Student: The target is a bacterial monooxygenase, and the binder is an 88-residue minibinder.

Target sequence: MSSNIKDAHKHNRVGPIFRAGELASAAVDALEEDNPDKKFNVEDRSAYVRVETDHECVIRRKTMEEILGRPFDMQELEVVLASFSGQIEAEQEYIRFYFATKM

Starting binder sequence: KKYIGIRFGKSNVPLSLNENEMTDEQDDKAIKLIIKLIEKMREEIKKNKPSKKERLKVYKKYALKTKKELKKLGVNATYFVGPFKLLN

Structure prediction before any mutation:
Amino acid sequence: MSSNIKDAHKHNRVGPIFRAGELASAAVDALEEDNPDKKFNVEDRSAYVRVETDHECVIRRKTMEEILGRPFDMQELEVVLASFSGQIEAEQEYIRFYFATKM
Amino acid sequence: KKYIGIRFGKSNVPLSLNENEMTDEQDDKAIKLIIKLIEKMREEIKKNKPSKKERLKVYKKYALKTKKELKKLGVNATYFVGPFKLLN
């Protein structure tokens, strides 16, 4: 059963590492909703939540608003975003994690 | 290669980690260290309420400290100085 964890560390894995909490839980839900064709590996530890998928994923501000039931600014997610795998593109309406082939 | 980045305010500080040479223990410790240092940085900013110029100095300080602490764990981190007005 544990062999699949090593496969999750292969090339092209991207995704956020959040400090555990309410926003992290909402962000995981948003990842699944905003990337319906992706399969996510979620490592939920006491201090952090690590989320990984292949190549690319996005979290949209509107989706976070829907899940939380209140207005949401992407800067709020920045408070809990400790790190990430891959590269990041952060805008007012979304945050995107991706793998750059030129790297 | 797997890249782990640290975000400081609106500036991106992409870090390159050599994930394929890291044990699971090193990976867990690195993540916990990054979280701890980010918490200290944010606490300092909240307490001192620095100006925009002074916040950039705080971001640089913690980026360098994070790199040094990760090296003690055997984790090599590289950050870029580029068009993102990165700290150096």

What is the site like?

Tutor: It spans several target strands, carrying Ile17, Arg19, Tyr48, Arg50 and the stretch from Ala82 to Ser85, along with helical residues such as Glu78 and Val79. Every structure and binding effect we discuss is computed rather than measured.

Student: The first trial is p.Ile6Val, in the binder's first strand. What does Ile6 touch?

Tutor: The starting design has no reliable placement on the target, so none of its contacts can be assigned. The variant ranks about the same and is not kept. Val6, one carbon smaller, only grazes target Ala82 and Ser83.

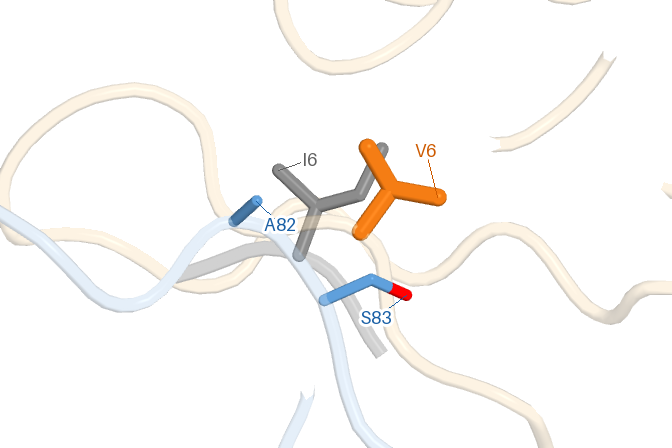
The p.Ile6Val replacement, with the old side chain in gray, the new one in orange, and target Ala82 and Ser83 in blue. In every panel, a dashed line is a polar contact in that particular model; the text follows the consensus of the predictions, so the two can differ.

Student: What about p.Lys2Tyr, in the loop at the start of the binder?

Tutor: Predicted binding is essentially unchanged. Exchanging a positive charge for an aromatic ring leaves the placement uncertain.

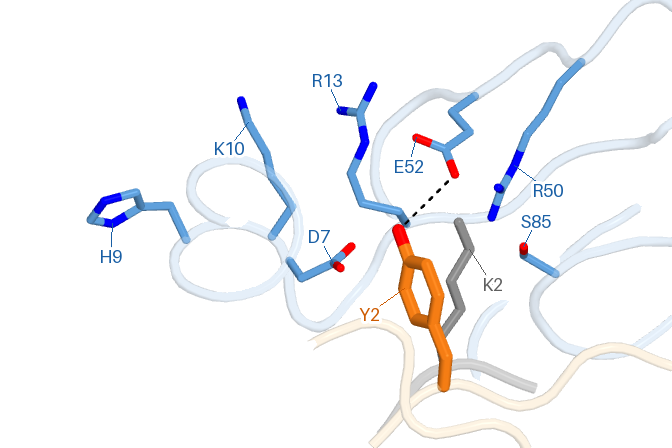
The p.Lys2Tyr replacement, with target residues including Lys10, Arg50 and Glu52.

Student: And reversing a charge in the second helix, with p.Lys57Glu?

Tutor: It ranks level with the start. The binder still lacks a trustworthy pose, so there are no contacts to interpret.

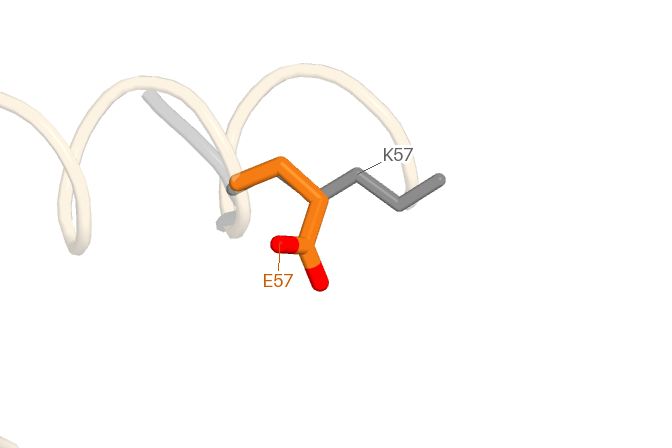
The p.Lys57Glu replacement, with the old binder laid onto the new pose and no target residue near enough to draw.

Student: How does p.Ile31Trp fare, in the first helix?

Tutor: It underperforms in silico and is dropped. Tryptophan may be too bulky here, though without a dependable pose that is only a guess.

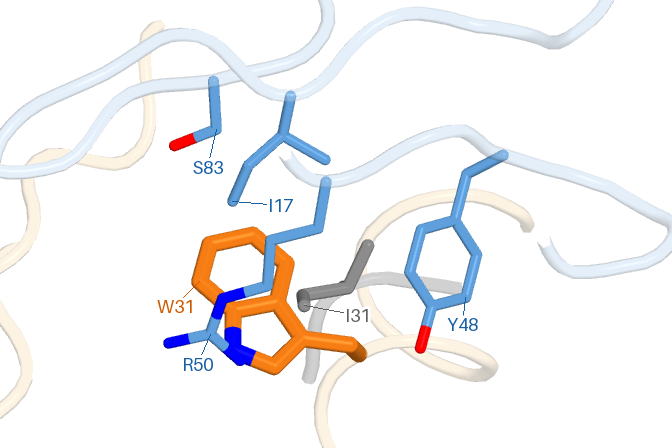
The p.Ile31Trp replacement, with target Ile17, Tyr48, Arg50 and Ser83.

Student: One turn along that helix, what does p.Ile35Thr do?

Tutor: It gives a poorer predicted binder, again with no clear pose. Threonine is branched like isoleucine but smaller and polar, so the position may need a larger hydrophobic side chain.

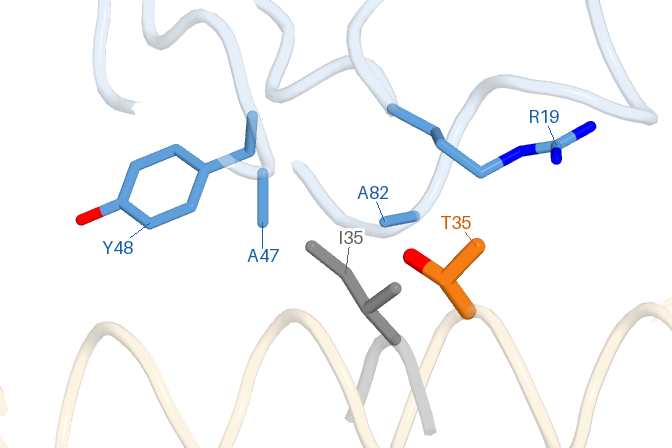
The p.Ile35Thr replacement, with target Arg19, Ala47, Tyr48 and Ala82.

Student: What happens with p.Phe8His, in the loop after the first strand?

Tutor: The ranking hardly moves. The smaller, more polar ring finds no lasting partner on the target.

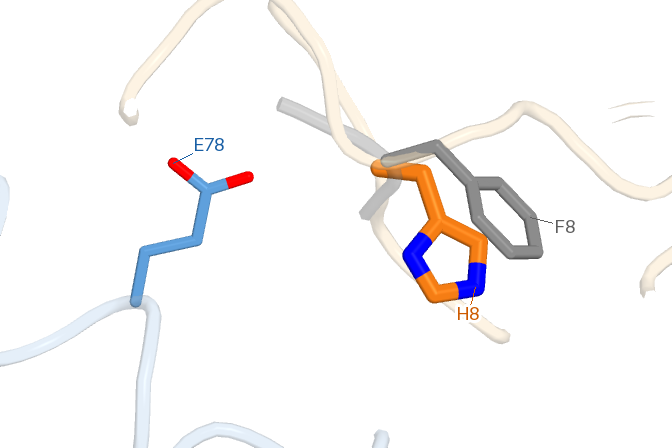
The p.Phe8His replacement, with target Glu78.

Student: And p.Tyr3Arg, in the strand itself?

Tutor: It performs much like the start in silico. With a charged side chain in place of the ring, the binder's position remains unresolved.

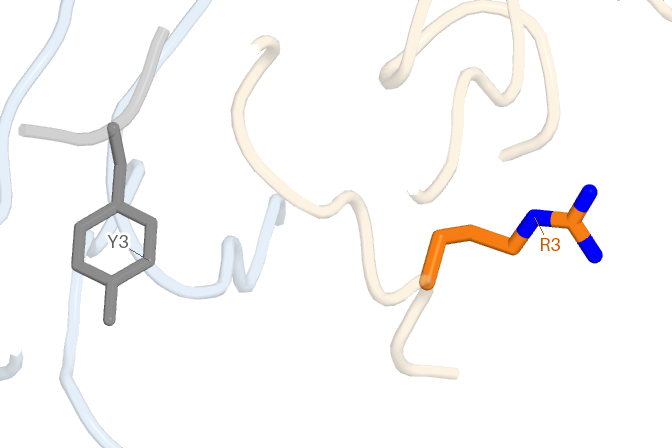
The p.Tyr3Arg replacement, with the old binder laid onto the new pose and no target residue within drawing range.

Student: What comes of the loop replacement p.Lys10Thr?

Tutor: The rank is about the same, so the start remains the best design so far. Thr10 merely brushes target Gln75 and Glu78.

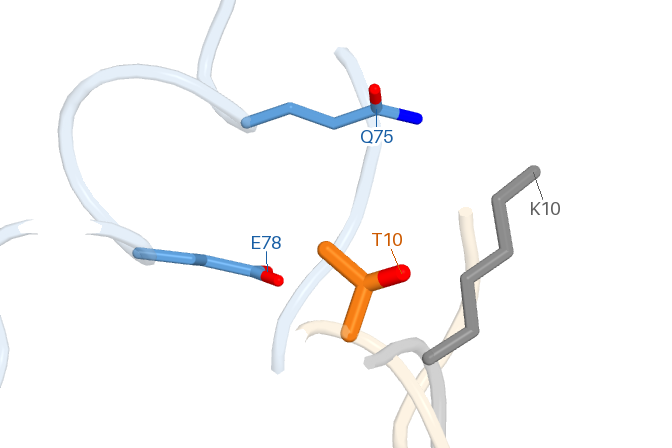
The p.Lys10Thr replacement, with target Gln75 and Glu78.

Student: How about p.Ile38Lys, in the first helix?

Tutor: The modelled interface improves greatly, and this becomes the best design so far. Lys38 donates a hydrogen bond to the backbone of target Leu81. A long side chain ending in an amine can reach a carbonyl oxygen, which may help this uncertainly placed binder settle into one pose.

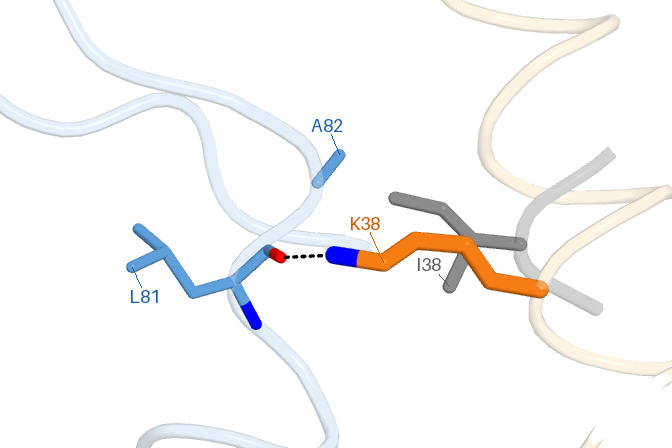
The p.Ile38Lys replacement, with target Leu81 and Ala82.

Student: On that design comes p.Asp27Phe, in the same helix. What is Asp27 doing beforehand?

Tutor: It forms a salt bridge with target Arg50. The variant is expected to be a stronger binder and is carried forward. Phe27 lies against target Tyr48 and Arg50. Both offer flat surfaces, an aromatic ring and a guanidinium group, so covering them with a ring plausibly gains more than an exposed charge pair provides.

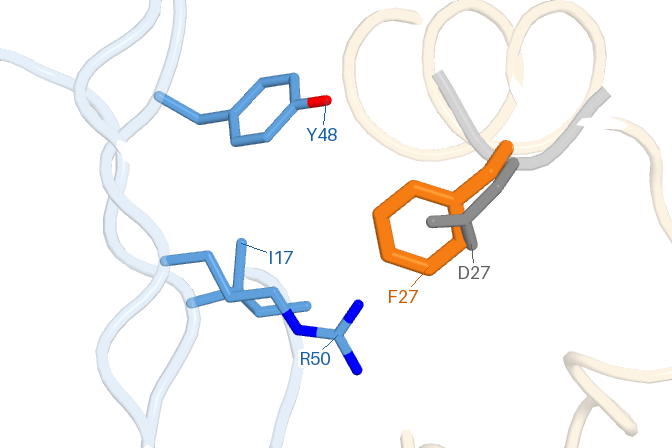
The p.Asp27Phe replacement, with target Ile17, Tyr48 and Arg50.

Student: Next is p.Asn20Ser. Does that loop residue reach the target?

Tutor: Asn20 makes no consistent contact. The variant ranks higher, and Ser20 is kept. It has no regular partner either, although elsewhere the binder's own Phe84 now rests against target Gln87. An indirect effect through loop shape is possible, but the local contacts do not explain the gain.

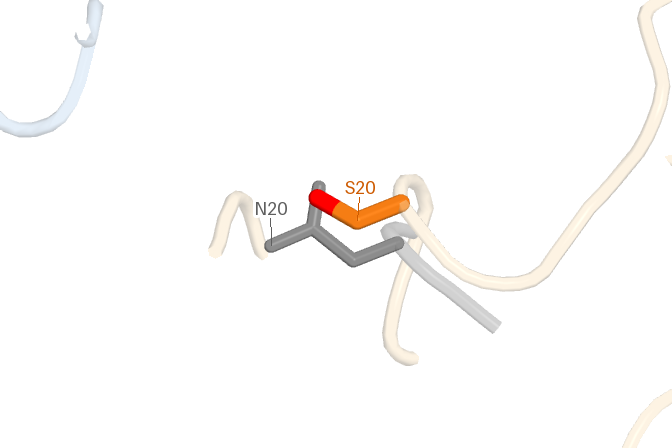
The p.Asn20Ser replacement, with no target residue close enough to show.

Student: What does Ile35 touch by now, and how does p.Ile35Val compare?

Tutor: Ile35 sits against target Arg19 and Ala82. With valine the modelled interface deteriorates sharply, so isoleucine stays. Val35 keeps both partners, but the binder shifts, separating its Phe27 from target Arg50 and its Phe84 from target Gln87. Isoleucine's extra carbon probably helps seat the helix, which also fits the result with threonine.

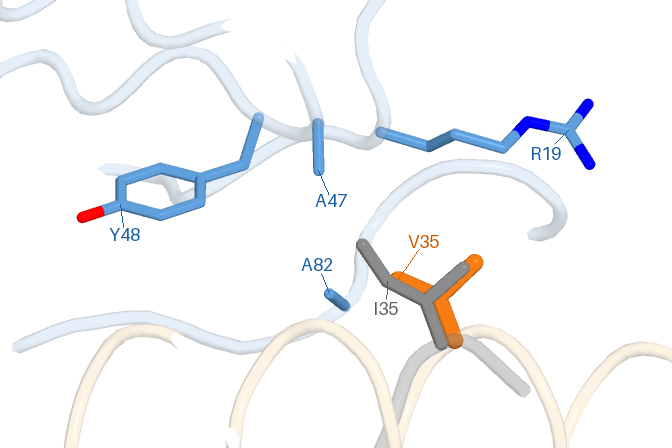
The p.Ile35Val replacement, with target Arg19, Ala47, Tyr48 and Ala82.

Student: What about the combination p.Ile6Val + p.Arg42Tyr?

Tutor: Beforehand, Ile6 lightly touches target Ala82, Ser83 and Phe84, while Arg42, in the first helix, leans on target Val79. The pair outperforms the best design so far in silico, and both replacements are kept. Each new residue has the same partners, and binder Lys38 gains a hydrogen bond to the backbone of target Glu78. A ring may cover hydrophobic Val79 better than arginine does. Still, Tyr42 is not tried alone, and the earlier neutral result for Val6 comes from a different background, so the credit belongs to the pair.

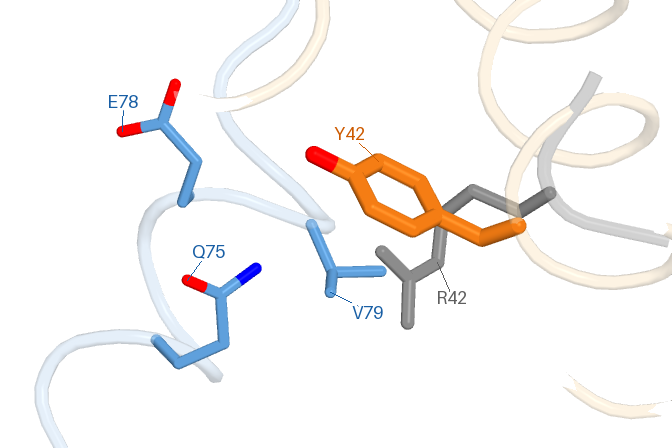
The p.Arg42Tyr replacement, with target Gln75, Glu78 and Val79.

Student: Then p.Lys38Ile restores the starting residue, where lysine bonds to the backbone of target Glu78 and Leu81. What follows?

Tutor: Predicted binding stays about the same, and Lys38 is retained. Ile38 only skims target Val79, Leu81 and Ala82. The hydrogen bonds therefore look dispensable at this stage, perhaps because the replacements added since then hold the pose without them. The value of a residue can depend on the rest of the design.

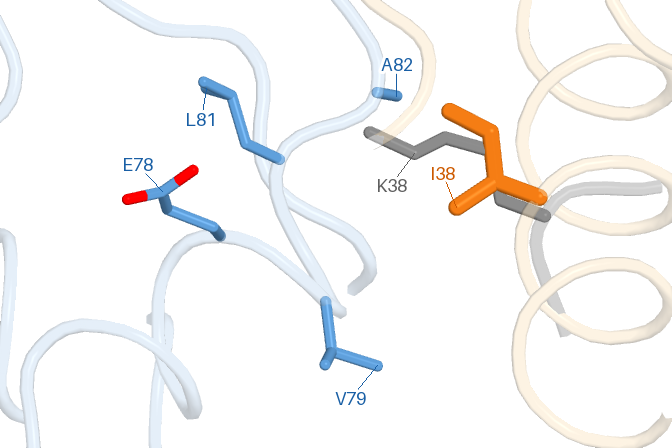
The p.Lys38Ile replacement, with target Glu78, Val79, Leu81 and Ala82.

Student: How does p.Lys2Asn + p.Leu37Met do?

Tutor: Lys2 has a salt bridge with target Glu52 but lies near the like charge of target Arg50. Leu37, in the first helix, has no stable contact. The pair ranks about level and is not adopted. Asn2 grazes target Lys10 and Glu52, and Met37 does not engage. Binder Val13 gains contact with target Phe84, while binder Phe27 loses target Arg50. These gains and losses may cancel, as may removing an attraction and a repulsion together.

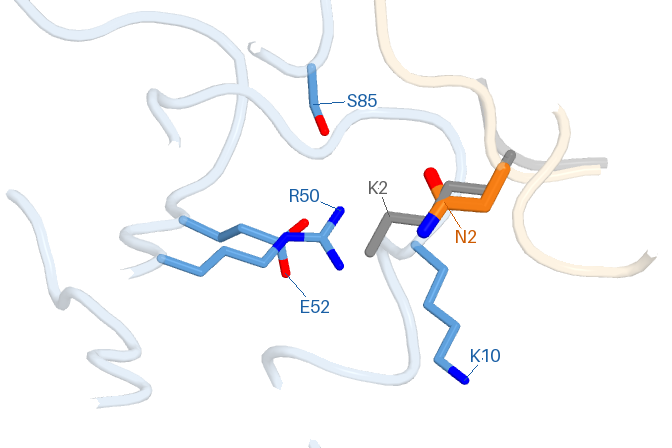
The p.Lys2Asn replacement, with target Lys10, Arg50, Glu52 and Ser85.

Student: And p.Arg7Lys, just past the first strand?

Tutor: Arg7 forms a salt bridge with target Glu78 and lies against target Phe84 and Ile88. The variant is expected to be a far weaker binder and is set aside. Lys7 holds no steady contact, and the binder takes a different pose. Positive charge alone seems insufficient: arginine's broad, flat tip can pair with a carboxylate while meeting nonpolar neighbours, which lysine's small amine does less well.

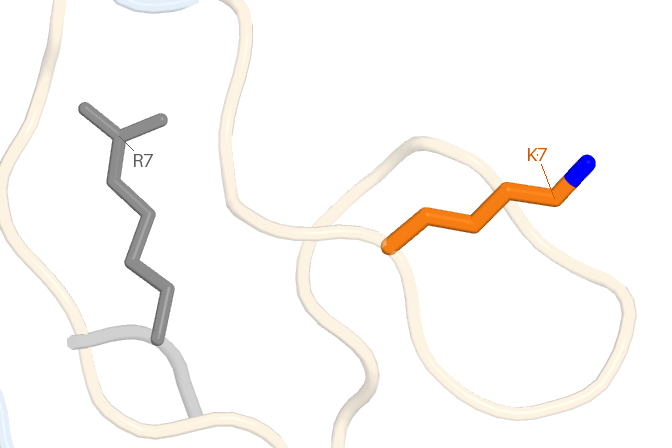
The p.Arg7Lys replacement, with the old binder laid onto the new pose and no target residue near enough to draw.

Student: What is the result of p.Pro14Ile + p.Lys38His?

Tutor: Pro14, in a loop, rests on target Phe84, and Lys38 has its bonds to the target backbone. There is no appreciable change in rank, so neither replacement is kept. Ile14 has no persistent contact, and His38 just brushes target Leu81 and Ala82. Neither original interaction appears essential here, though a joint trial cannot separate their effects.

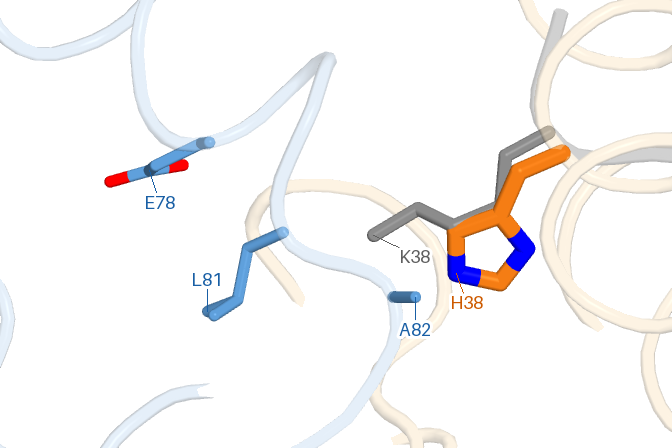
The p.Lys38His replacement, with target Glu78, Leu81 and Ala82.

Student: What about p.Gly5Asp, in the first strand?

Tutor: The backbone of Gly5 hydrogen-bonds to target Ser83 and to the backbone of target Phe84. The variant ranks far lower and is dropped. The pose changes, leaving Asp5 without a regular partner. Glycine probably lets the two backbones approach closely, with little room for a charged side chain.

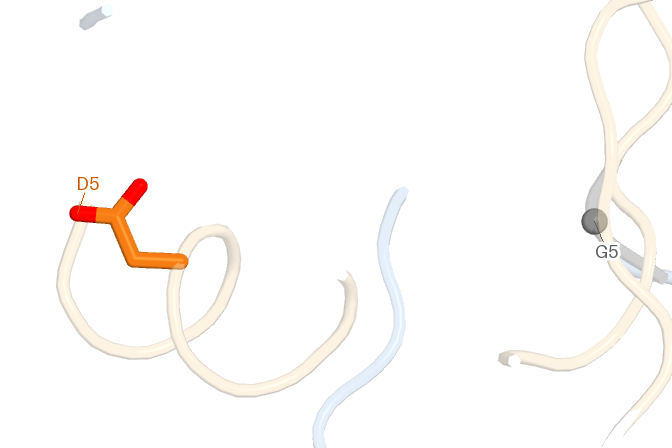
The p.Gly5Asp replacement, with the old binder laid onto the new pose and no target residue close enough to show.

Student: Which design is best overall?

Tutor: The one carrying p.Ile6Val + p.Asn20Ser + p.Asp27Phe + p.Ile38Lys + p.Arg42Tyr. It is a far better predicted binder than the start, with a confidently modelled interface.

Its sequence is: KKYIGVRFGKSNVPLSLNESEMTDEQFDKAIKLIIKLKEKMYEEIKKNKPSKKERLKVYKKYALKTKKELKKLGVNATYFVGPFKLLN

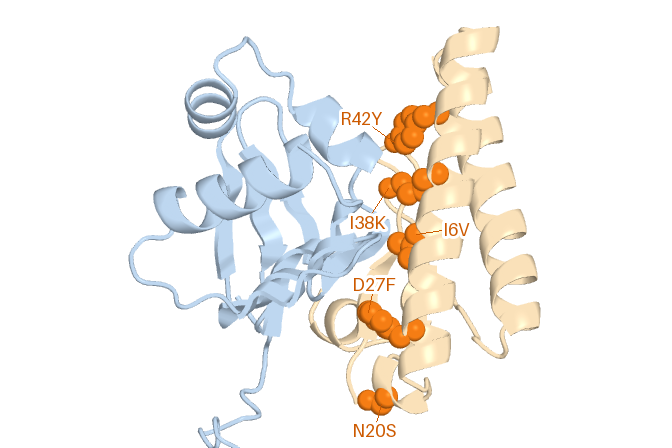
The whole final complex, with the target in pale blue, the binder in pale orange and side chains that differ from the start as orange spheres.

Student: So what does this target want from a binder?

Tutor: The predictions favor two anchoring regions. One is the first strand and its following loop, with glycine at binder position 5 for backbone bonding to target Ser83 and Phe84, and arginine at 7 to engage target Glu78, Phe84 and Ile88.

The other is a face of the first helix. There they favor an aromatic ring at 27 against target Tyr48 and Arg50, isoleucine at 31 against target Ile17 and Tyr48, and isoleucine at 35 against target Arg19 and Ala82. Tyrosine at 42, over target Val79, is favored together with valine at 6. Lysine at 38 helps greatly in the starting design but is replaceable later, and serine at 20 helps without a steady contact. Binder Glu19 and Glu39 add salt bridges to target Arg50 and Arg19 respectively, although no trial tests them.

The predictions argue against aspartate at 5, lysine at 7, tryptophan at 31, and the smaller valine or threonine at 35. At these anchors, even a chemically conservative replacement can move the whole modelled binder.